This design starts as a 92-residue minibinder set against a cytochrome P450 from Sphagnurus paluster.

Target: MDTTSNALSRVLHLLAYRPETQEKLRQEFLEAQDQHGLDIPHDELMALPFLDAICRETLRLYPPAPVLARGALKDAILPLSAPIKGLDGREMHEIAIAKDTVIFFSIMNINTDPVLWGPDAQEWKPERWLAPLPEALVEARIPGVYSNLLTFGGGTRSCIGFKLSQMEMKVLLSVLISQFRFSPAKGEIFWEMGPITVPALKDNPGKAILPLTVELLA

Starting binder: DFLDFFDNLEKRFKRLGFNVKIVKDFKDEDDGDAFAKLTVSRNDGKGSILEIYIKKVGDKYEAYIYLFSEGSDSVIVVKPDKDKSFYAYAES

This is the structural model for those sequences.
Amino acid sequence: MDTTSNALSRVLHLLAYRPETQEKLRQEFLEAQDQHGLDIPHDELMALPFLDAICRETLRLYPPAPVLARGALKDAILPLSAPIKGLDGREMHEIAIAKDTVIFFSIMNINTDPVLWGPDAQEWKPERWLAPLPEALVEARIPGVYSNLLTFGGGTRSCIGFKLSQMEMKVLLSVLISQFRFSPAKGEIFWEMGPITVPALKDNPGKAILPLTVELLA
Amino acid sequence: DFLDFFDNLEKRFKRLGFNVKIVKDFKDEDDGDAFAKLTVSRNDGKGSILEIYIKKVGDKYEAYIYLFSEGSDSVIVVKPDKDKSFYAYAES
Repeated sequence: MDTTSNALSRVLHLLAYRPETQEKLRQEFLEAQDQHGLDIPHDELMALPFLDAICRETLRLYPPAPVLARGALKDAILPLSAPIKGLDGREMHEIAIAKDTVIFFSIMNINTDPVLWGPDAQEWKPERWLAPLPEALVEARIPGVYSNLLTFGGGTRSCIGFKLSQMEMKVLLSVLISQFRFSPAKGEIFWEMGPITVPALKDNPGKAILPLTVELLA
Repeated sequence: DFLDFFDNLEKRFKRLGFNVKIVKDFKDEDDGDAFAKLTVSRNDGKGSILEIYIKKVGDKYEAYIYLFSEGSDSVIVVKPDKDKSFYAYAES
């Protein structure tokens, strides 16, 4: 739940600097409203392909928590997708994990790996989700609630709150983008690292703030 | 007008399952006189998710959108510009 505001902030920031993408999303909402009325039914809203692509791409590049920690419940073997050299110079194709070892996953590194995502892995491009994903990514079979992403974890302990957070973000975006146009404001924005990443103005880094210009549309 | 706009937003958010409250013609010590404020919260009583309010500054209107997250320092605050456009920002 705490990640919804952070993710929504990031989406609004990205869309404010990309007016063509923002307008494409608005048109998706307007078309859905033409088909279903001003209150798009929940299932139809959740299924909107460009809205979903924007949410997935934002969470891919800008996960609210860039690192995930998990403990091993039993002795396990962690297979490696590519071999590494051990200290003795031999190739290692797996790592033995003792029970109760805490494993830290860099969500950022996996979500932006150009070997998996292609040369534009660092670019925010929602359109990547509207076409077939690269074969390397599909063949890697990365687990996750949002297929191919580790932002909310995966496996049998998938966060029930992920589904609620996604629903809230999509609902809020449908209202905000339908009613407002967002564009840049004065001030240089950077995103401060902490337990979650928050926006701030460069000249006042102790305060989380995301200034954007907003225009009422109707 | 803006009040019709807020009434329409109230209906939309209520139909989507949120609690909504509109306050009109109020004074806010931090933001001065406001024309109207719409507050959206979850039905679980956990406080506000979103506030949108419009205030009059001189002869122009400014709007603010606040996003709230329990247990987080992140809040987006939309701050209007001089002409009729608004700034959005997160506040911790």

The binder's first helix lies along a target helix, with F5, R12, F13 and L16 covering the target's V171 to F180. Binder R15 and R42 form salt bridges with target D39 and E168. The binder's sheet adds hydrophobic contacts, and its C-terminal stretch makes backbone hydrogen bonds with target A208 to V214.

All structures and binding effects here are computed, so however believable they look, none has been measured. Each variant is built on, and compared with, the best design so far, called the template.

The first variant combines L16I and I54V. Binder L16 rests on target V171, while I54 has no lasting contact. Predicted binding is about the same, and the template stays. Isoleucine still meets V171, as might be expected of a similarly sized hydrophobic side chain.

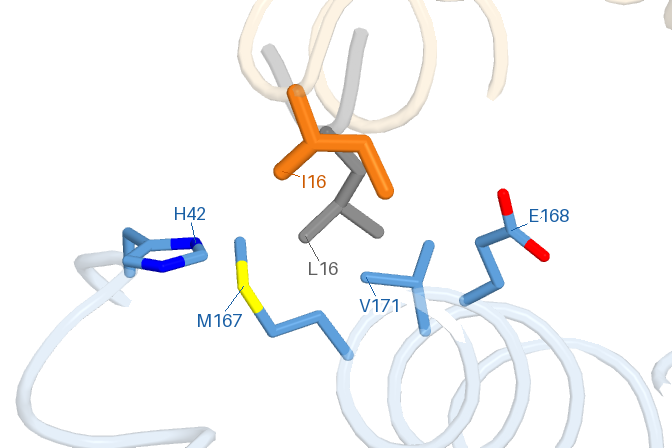
L16I near target H42, M167, E168 and V171, with the old side chain gray, the new one orange and target residues blue. In every panel, a dashed line is a polar contact in that particular model; the description keeps to bonds found in a majority of the models.

Next come R15S, at the salt bridge to target D39, and D81E, in a loop off the interface. The prediction hardly moves, so neither is kept. The binder repositions and serine hydrogen-bonds to D39, perhaps making up for the lost charge pair.

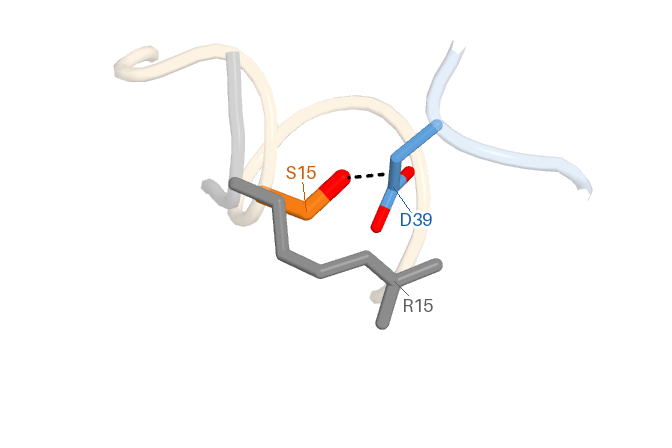
R15S beside target D39.

L16Y arrives with A63V and E70G. Binder L16 touches target V171, A63 makes no contact, and E70 grazes target D2. The result is a predicted gain, and all three enter the template. In an adjusted pose, tyrosine keeps V171, reaches target D39, I40 and H42, and hydrogen-bonds to the I40 backbone. Binder V63 now meets target F180. Either longer reach could contribute, and the variant does not separate them.

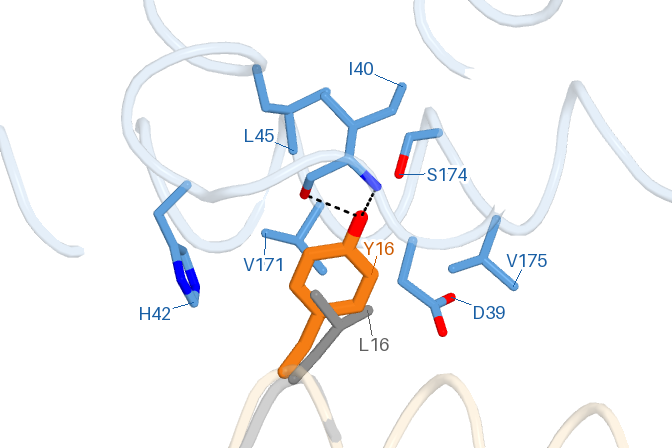
L16Y among target D39, I40, H42, L45, V171, S174 and V175.

L9K and I52M alter a helix residue that skims target V175 and Q179 and a strand residue that sits against target F180. A large predicted loss follows, and the pair is dropped. The binder can no longer be placed reliably. A charge beside a hydrophobic surface may be costly, though the more flexible methionine could also be responsible.

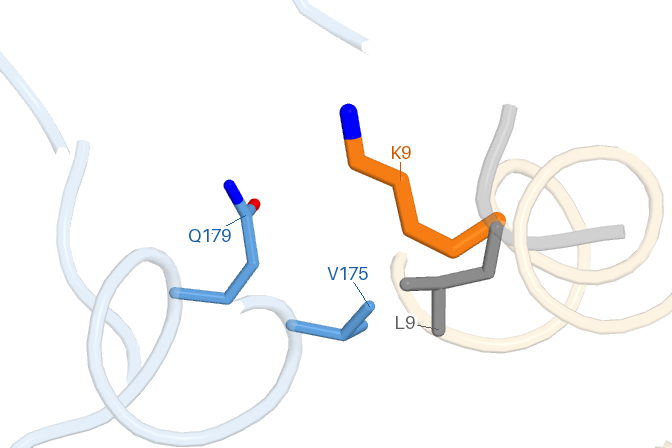
L9K with target V175 and Q179.

Another variant makes F13E, F18M and R42E. Binder F13 covers target L172 and V175, F18 covers target E168, V171 and L172, and R42 bridges to target D2 and E168. This brings a large predicted loss and is discarded. No dependable placement emerges. Plausibly, E13 puts charge on a greasy patch and E42 repels two acids, but the separate costs are unknown.

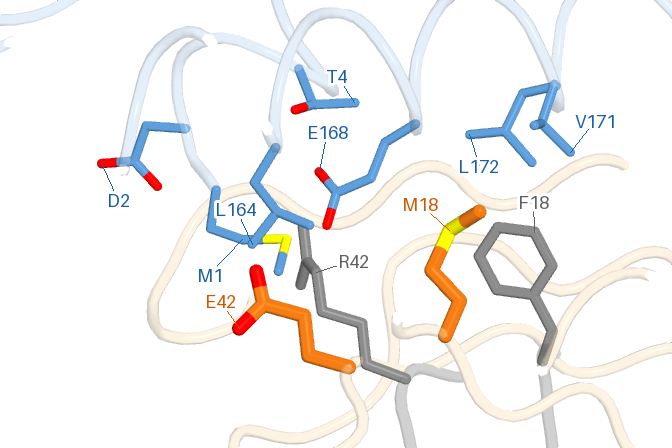
R42E and F18M near target D2, E168, V171 and L172.

V78I and F86Y change residues that only brush the target, at I209 and P211 respectively. Together they give a predicted gain and are carried forward. Isoleucine lightly touches target L212 and V214, and tyrosine has no steady partner. Such faint contacts do not explain the improvement.

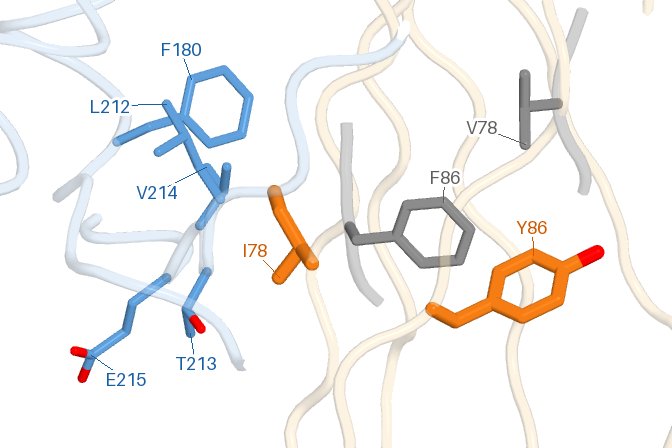
V78I and F86Y near target F180, L212 and V214.

R15Y replaces the arginine paired with target D39, while S85Y changes a residue clear of the target. The outcome is a predicted loss, so the template stands. Tyrosine leans on D39 without a salt bridge, and the binder moves, separating its I52 and I65 from target F180 and F182. Position 15 may need a polar bond to D39, which both arginine and serine supply, although S85Y could share the blame.

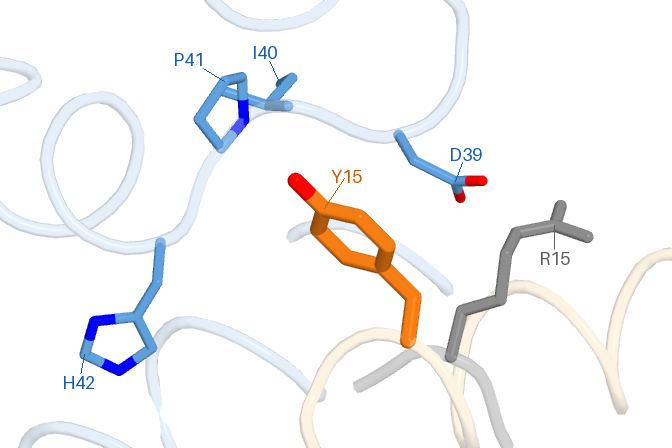
R15Y beside target D39, I40, P41 and H42.

In the variant with F68M and S72K, the old F68 bonds through its backbone to target S5, and S72 has no partner. A predicted loss rules the pair out. The backbone bond survives, but the binder settles differently and its L50 leaves target L172. The cause may be indirect, since the edited residues' own contacts are unchanged.

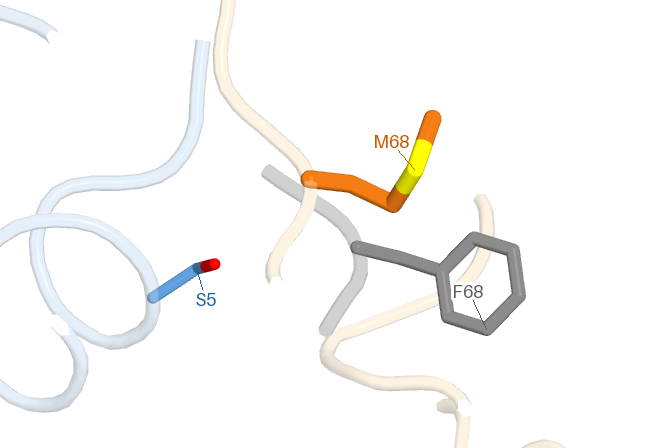
F68M next to target S5.

L9A is paired with E62N. Binder L9 now lies against target Q179, and E62 is away from the interface. The pair yields a predicted gain and joins the template. Alanine just grazes target V175, while binder R12 gains a hydrogen bond to the target S174 backbone and F13 reaches target V171. Binder I65 loses target F180. A small residue may let the helices sit closer, which would fit the earlier lysine result, though neither replacement at position 9 is tested alone.

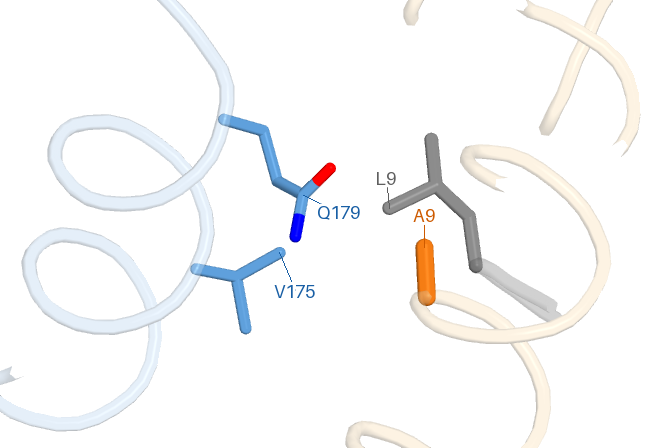
L9A with target V175 and Q179.

I49L and V75F change a residue resting on target L172 and one at the edge of target A208. They produce a predicted loss and are set aside. The binder shifts, leucine meets target E168 instead of L172, and phenylalanine finds no partner. Trading a hydrophobic neighbor for an acidic one is a possible cause.

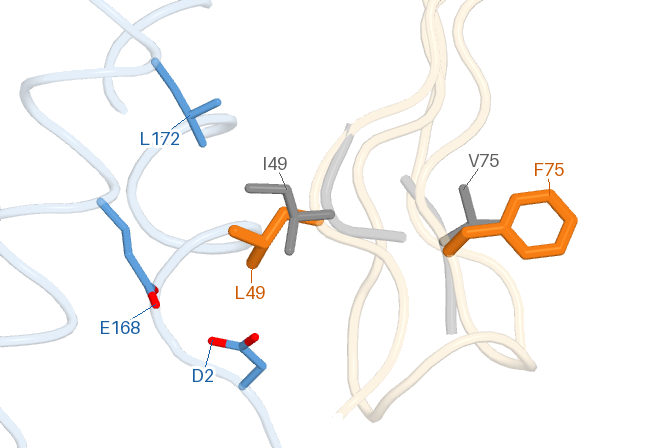
I49L and V75F, with target D2, E168 and L172.

F5Q and I76V come next. Binder F5 nestles among target Q179, F180 and L216, and I76 contacts target S9 and P199. The predicted loss is large, and the template is unchanged. Glutamine hydrogen-bonds to Q179 and the target L217 backbone, but valine loses contact. As the binder moves, its I52 leaves target F180 and V77 loses its backbone bond to target L210. The new polar bonds apparently cannot repay the lost hydrophobic packing.

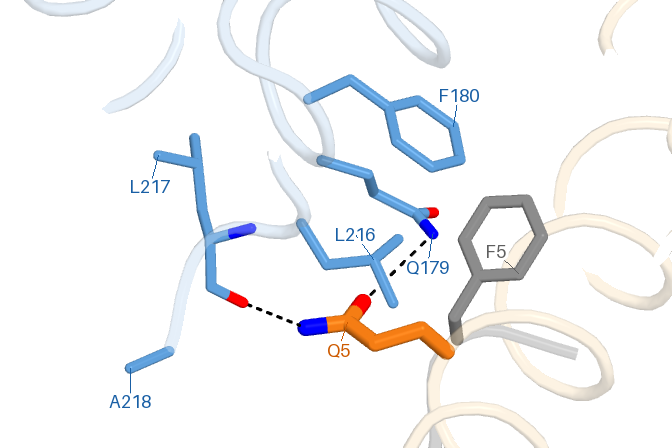
F5Q among target Q179, F180, L216, L217 and A218.

K79A and K82N remove two lysines. Binder K79 lies against target I209 and pairs its backbone with target L212, whereas K82 has no contact. Here there is a predicted gain, and both are adopted. Alanine keeps the backbone pairing. Binder I76 gains target A208, Y87 gains target L201, and D81 bonds to the target G187 backbone. Shedding a long, charged side chain may help this region settle against the target.

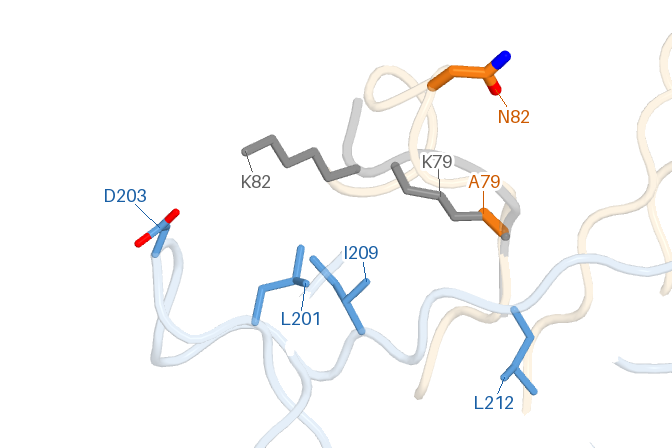
K79A and K82N, with target L201, D203, I209 and L212.

V75F returns, this time with D31E. Binder V75 grazes target A208, and D31 is off the interface. Predicted binding holds level, and neither is retained. Phenylalanine makes the same light contact, so its bulk seems to offer little. This also hints that I49L drove the earlier loss, albeit on a different template.

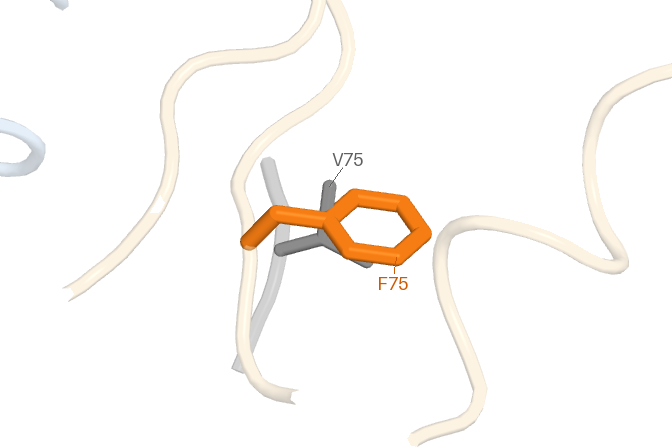
V75F, with no target residue close enough to show.

D1P, F2I and A88L are tried together. Binder D1 brushes target L216, F2 sits firmly against it, and A88 skims target K207. The variant shows a predicted loss and goes no further. Proline and leucine make no steady contact, and isoleucine only just reaches L216. Losing the ring's coverage may matter, though contacts at binder I76, D81 and A90 also disappear.

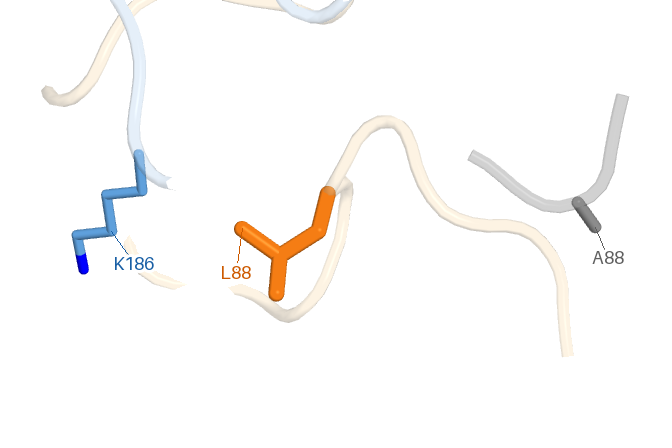
A88L near target K186.

V75F is then combined with A79E. Binder V75 lightly touches target A208, and A79 holds the backbone bond to target L212. A predicted loss leaves the template in place. Both positions lose contact, and binder V77 loses its backbone bond to A208. Since V75F was tolerated alongside D31E, glutamate is the likelier cause. Lysine kept the L212 bond, so the trouble may be negative charge more than length.

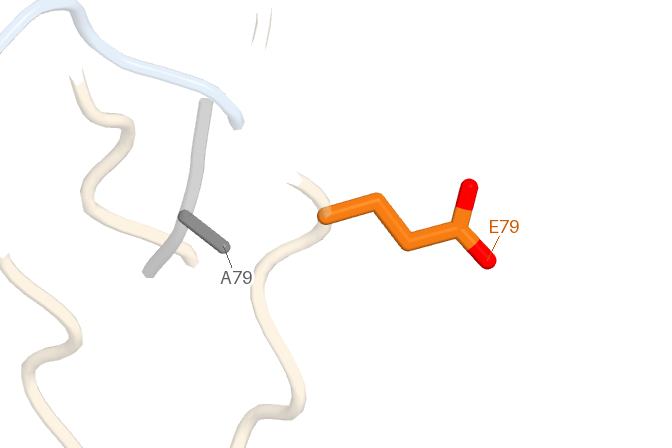
A79E, with no target residue close enough to show.

I76M with A79E changes the isoleucine nestled among target N6, S9, P199 and A208, along with the alanine bonded to target L212. This variant suffers a large predicted loss and is not kept. The binder slides, leaving methionine loosely near target L210, L212 and V214, and the backbone pairing at binder positions 77 and 79 is gone. The loss exceeds that of the other A79E variant, suggesting that isoleucine's shape helps hold the strand in register.

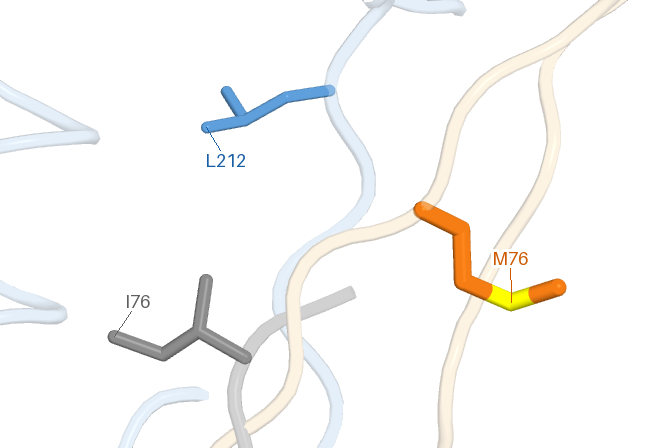
I76M near target L212.

The best design overall carries L9A, L16Y, E62N, A63V, E70G, V78I, K79A, K82N and F86Y. Its predicted binding is far better than the starting design's, and its interface is modelled with confidence.

Final binder: DFLDFFDNAEKRFKRYGFNVKIVKDFKDEDDGDAFAKLTVSRNDGKGSILEIYIKKVGDKYNVYIYLFSGGSDSVIVIAPDNDKSYYAYAES

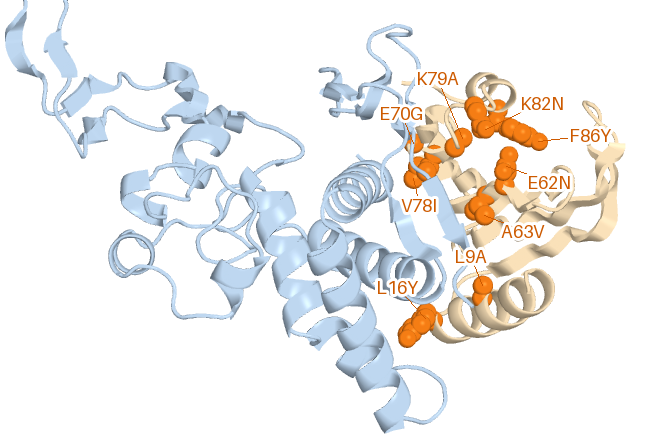
The final complex, with the target pale blue, the binder pale orange and the changed side chains as orange spheres.

The predictions favor hydrophobic cover over the target's V171, L172, V175, F180 and L216, supplied by binder F2, F5, F13, F18, I49, I52 and V63. They favor a small residue at binder position 9 and a tyrosine at 16, which reaches the target's I40 backbone and H42. Around the rim, binder R12, R15 and R42 answer target D39, D2 and E168, with serine apparently tolerated at 15.

They also favor a strand paired with target A208 to L212 through the backbones of binder V77 and A79, supported by isoleucines at 76 and 78. The changes to avoid are charged or polar side chains at binder positions 5, 9 and 13, glutamate at 42 or 79, and valine or methionine at 76. Because the replacements were tested in groups, each of these single-position preferences remains an inference.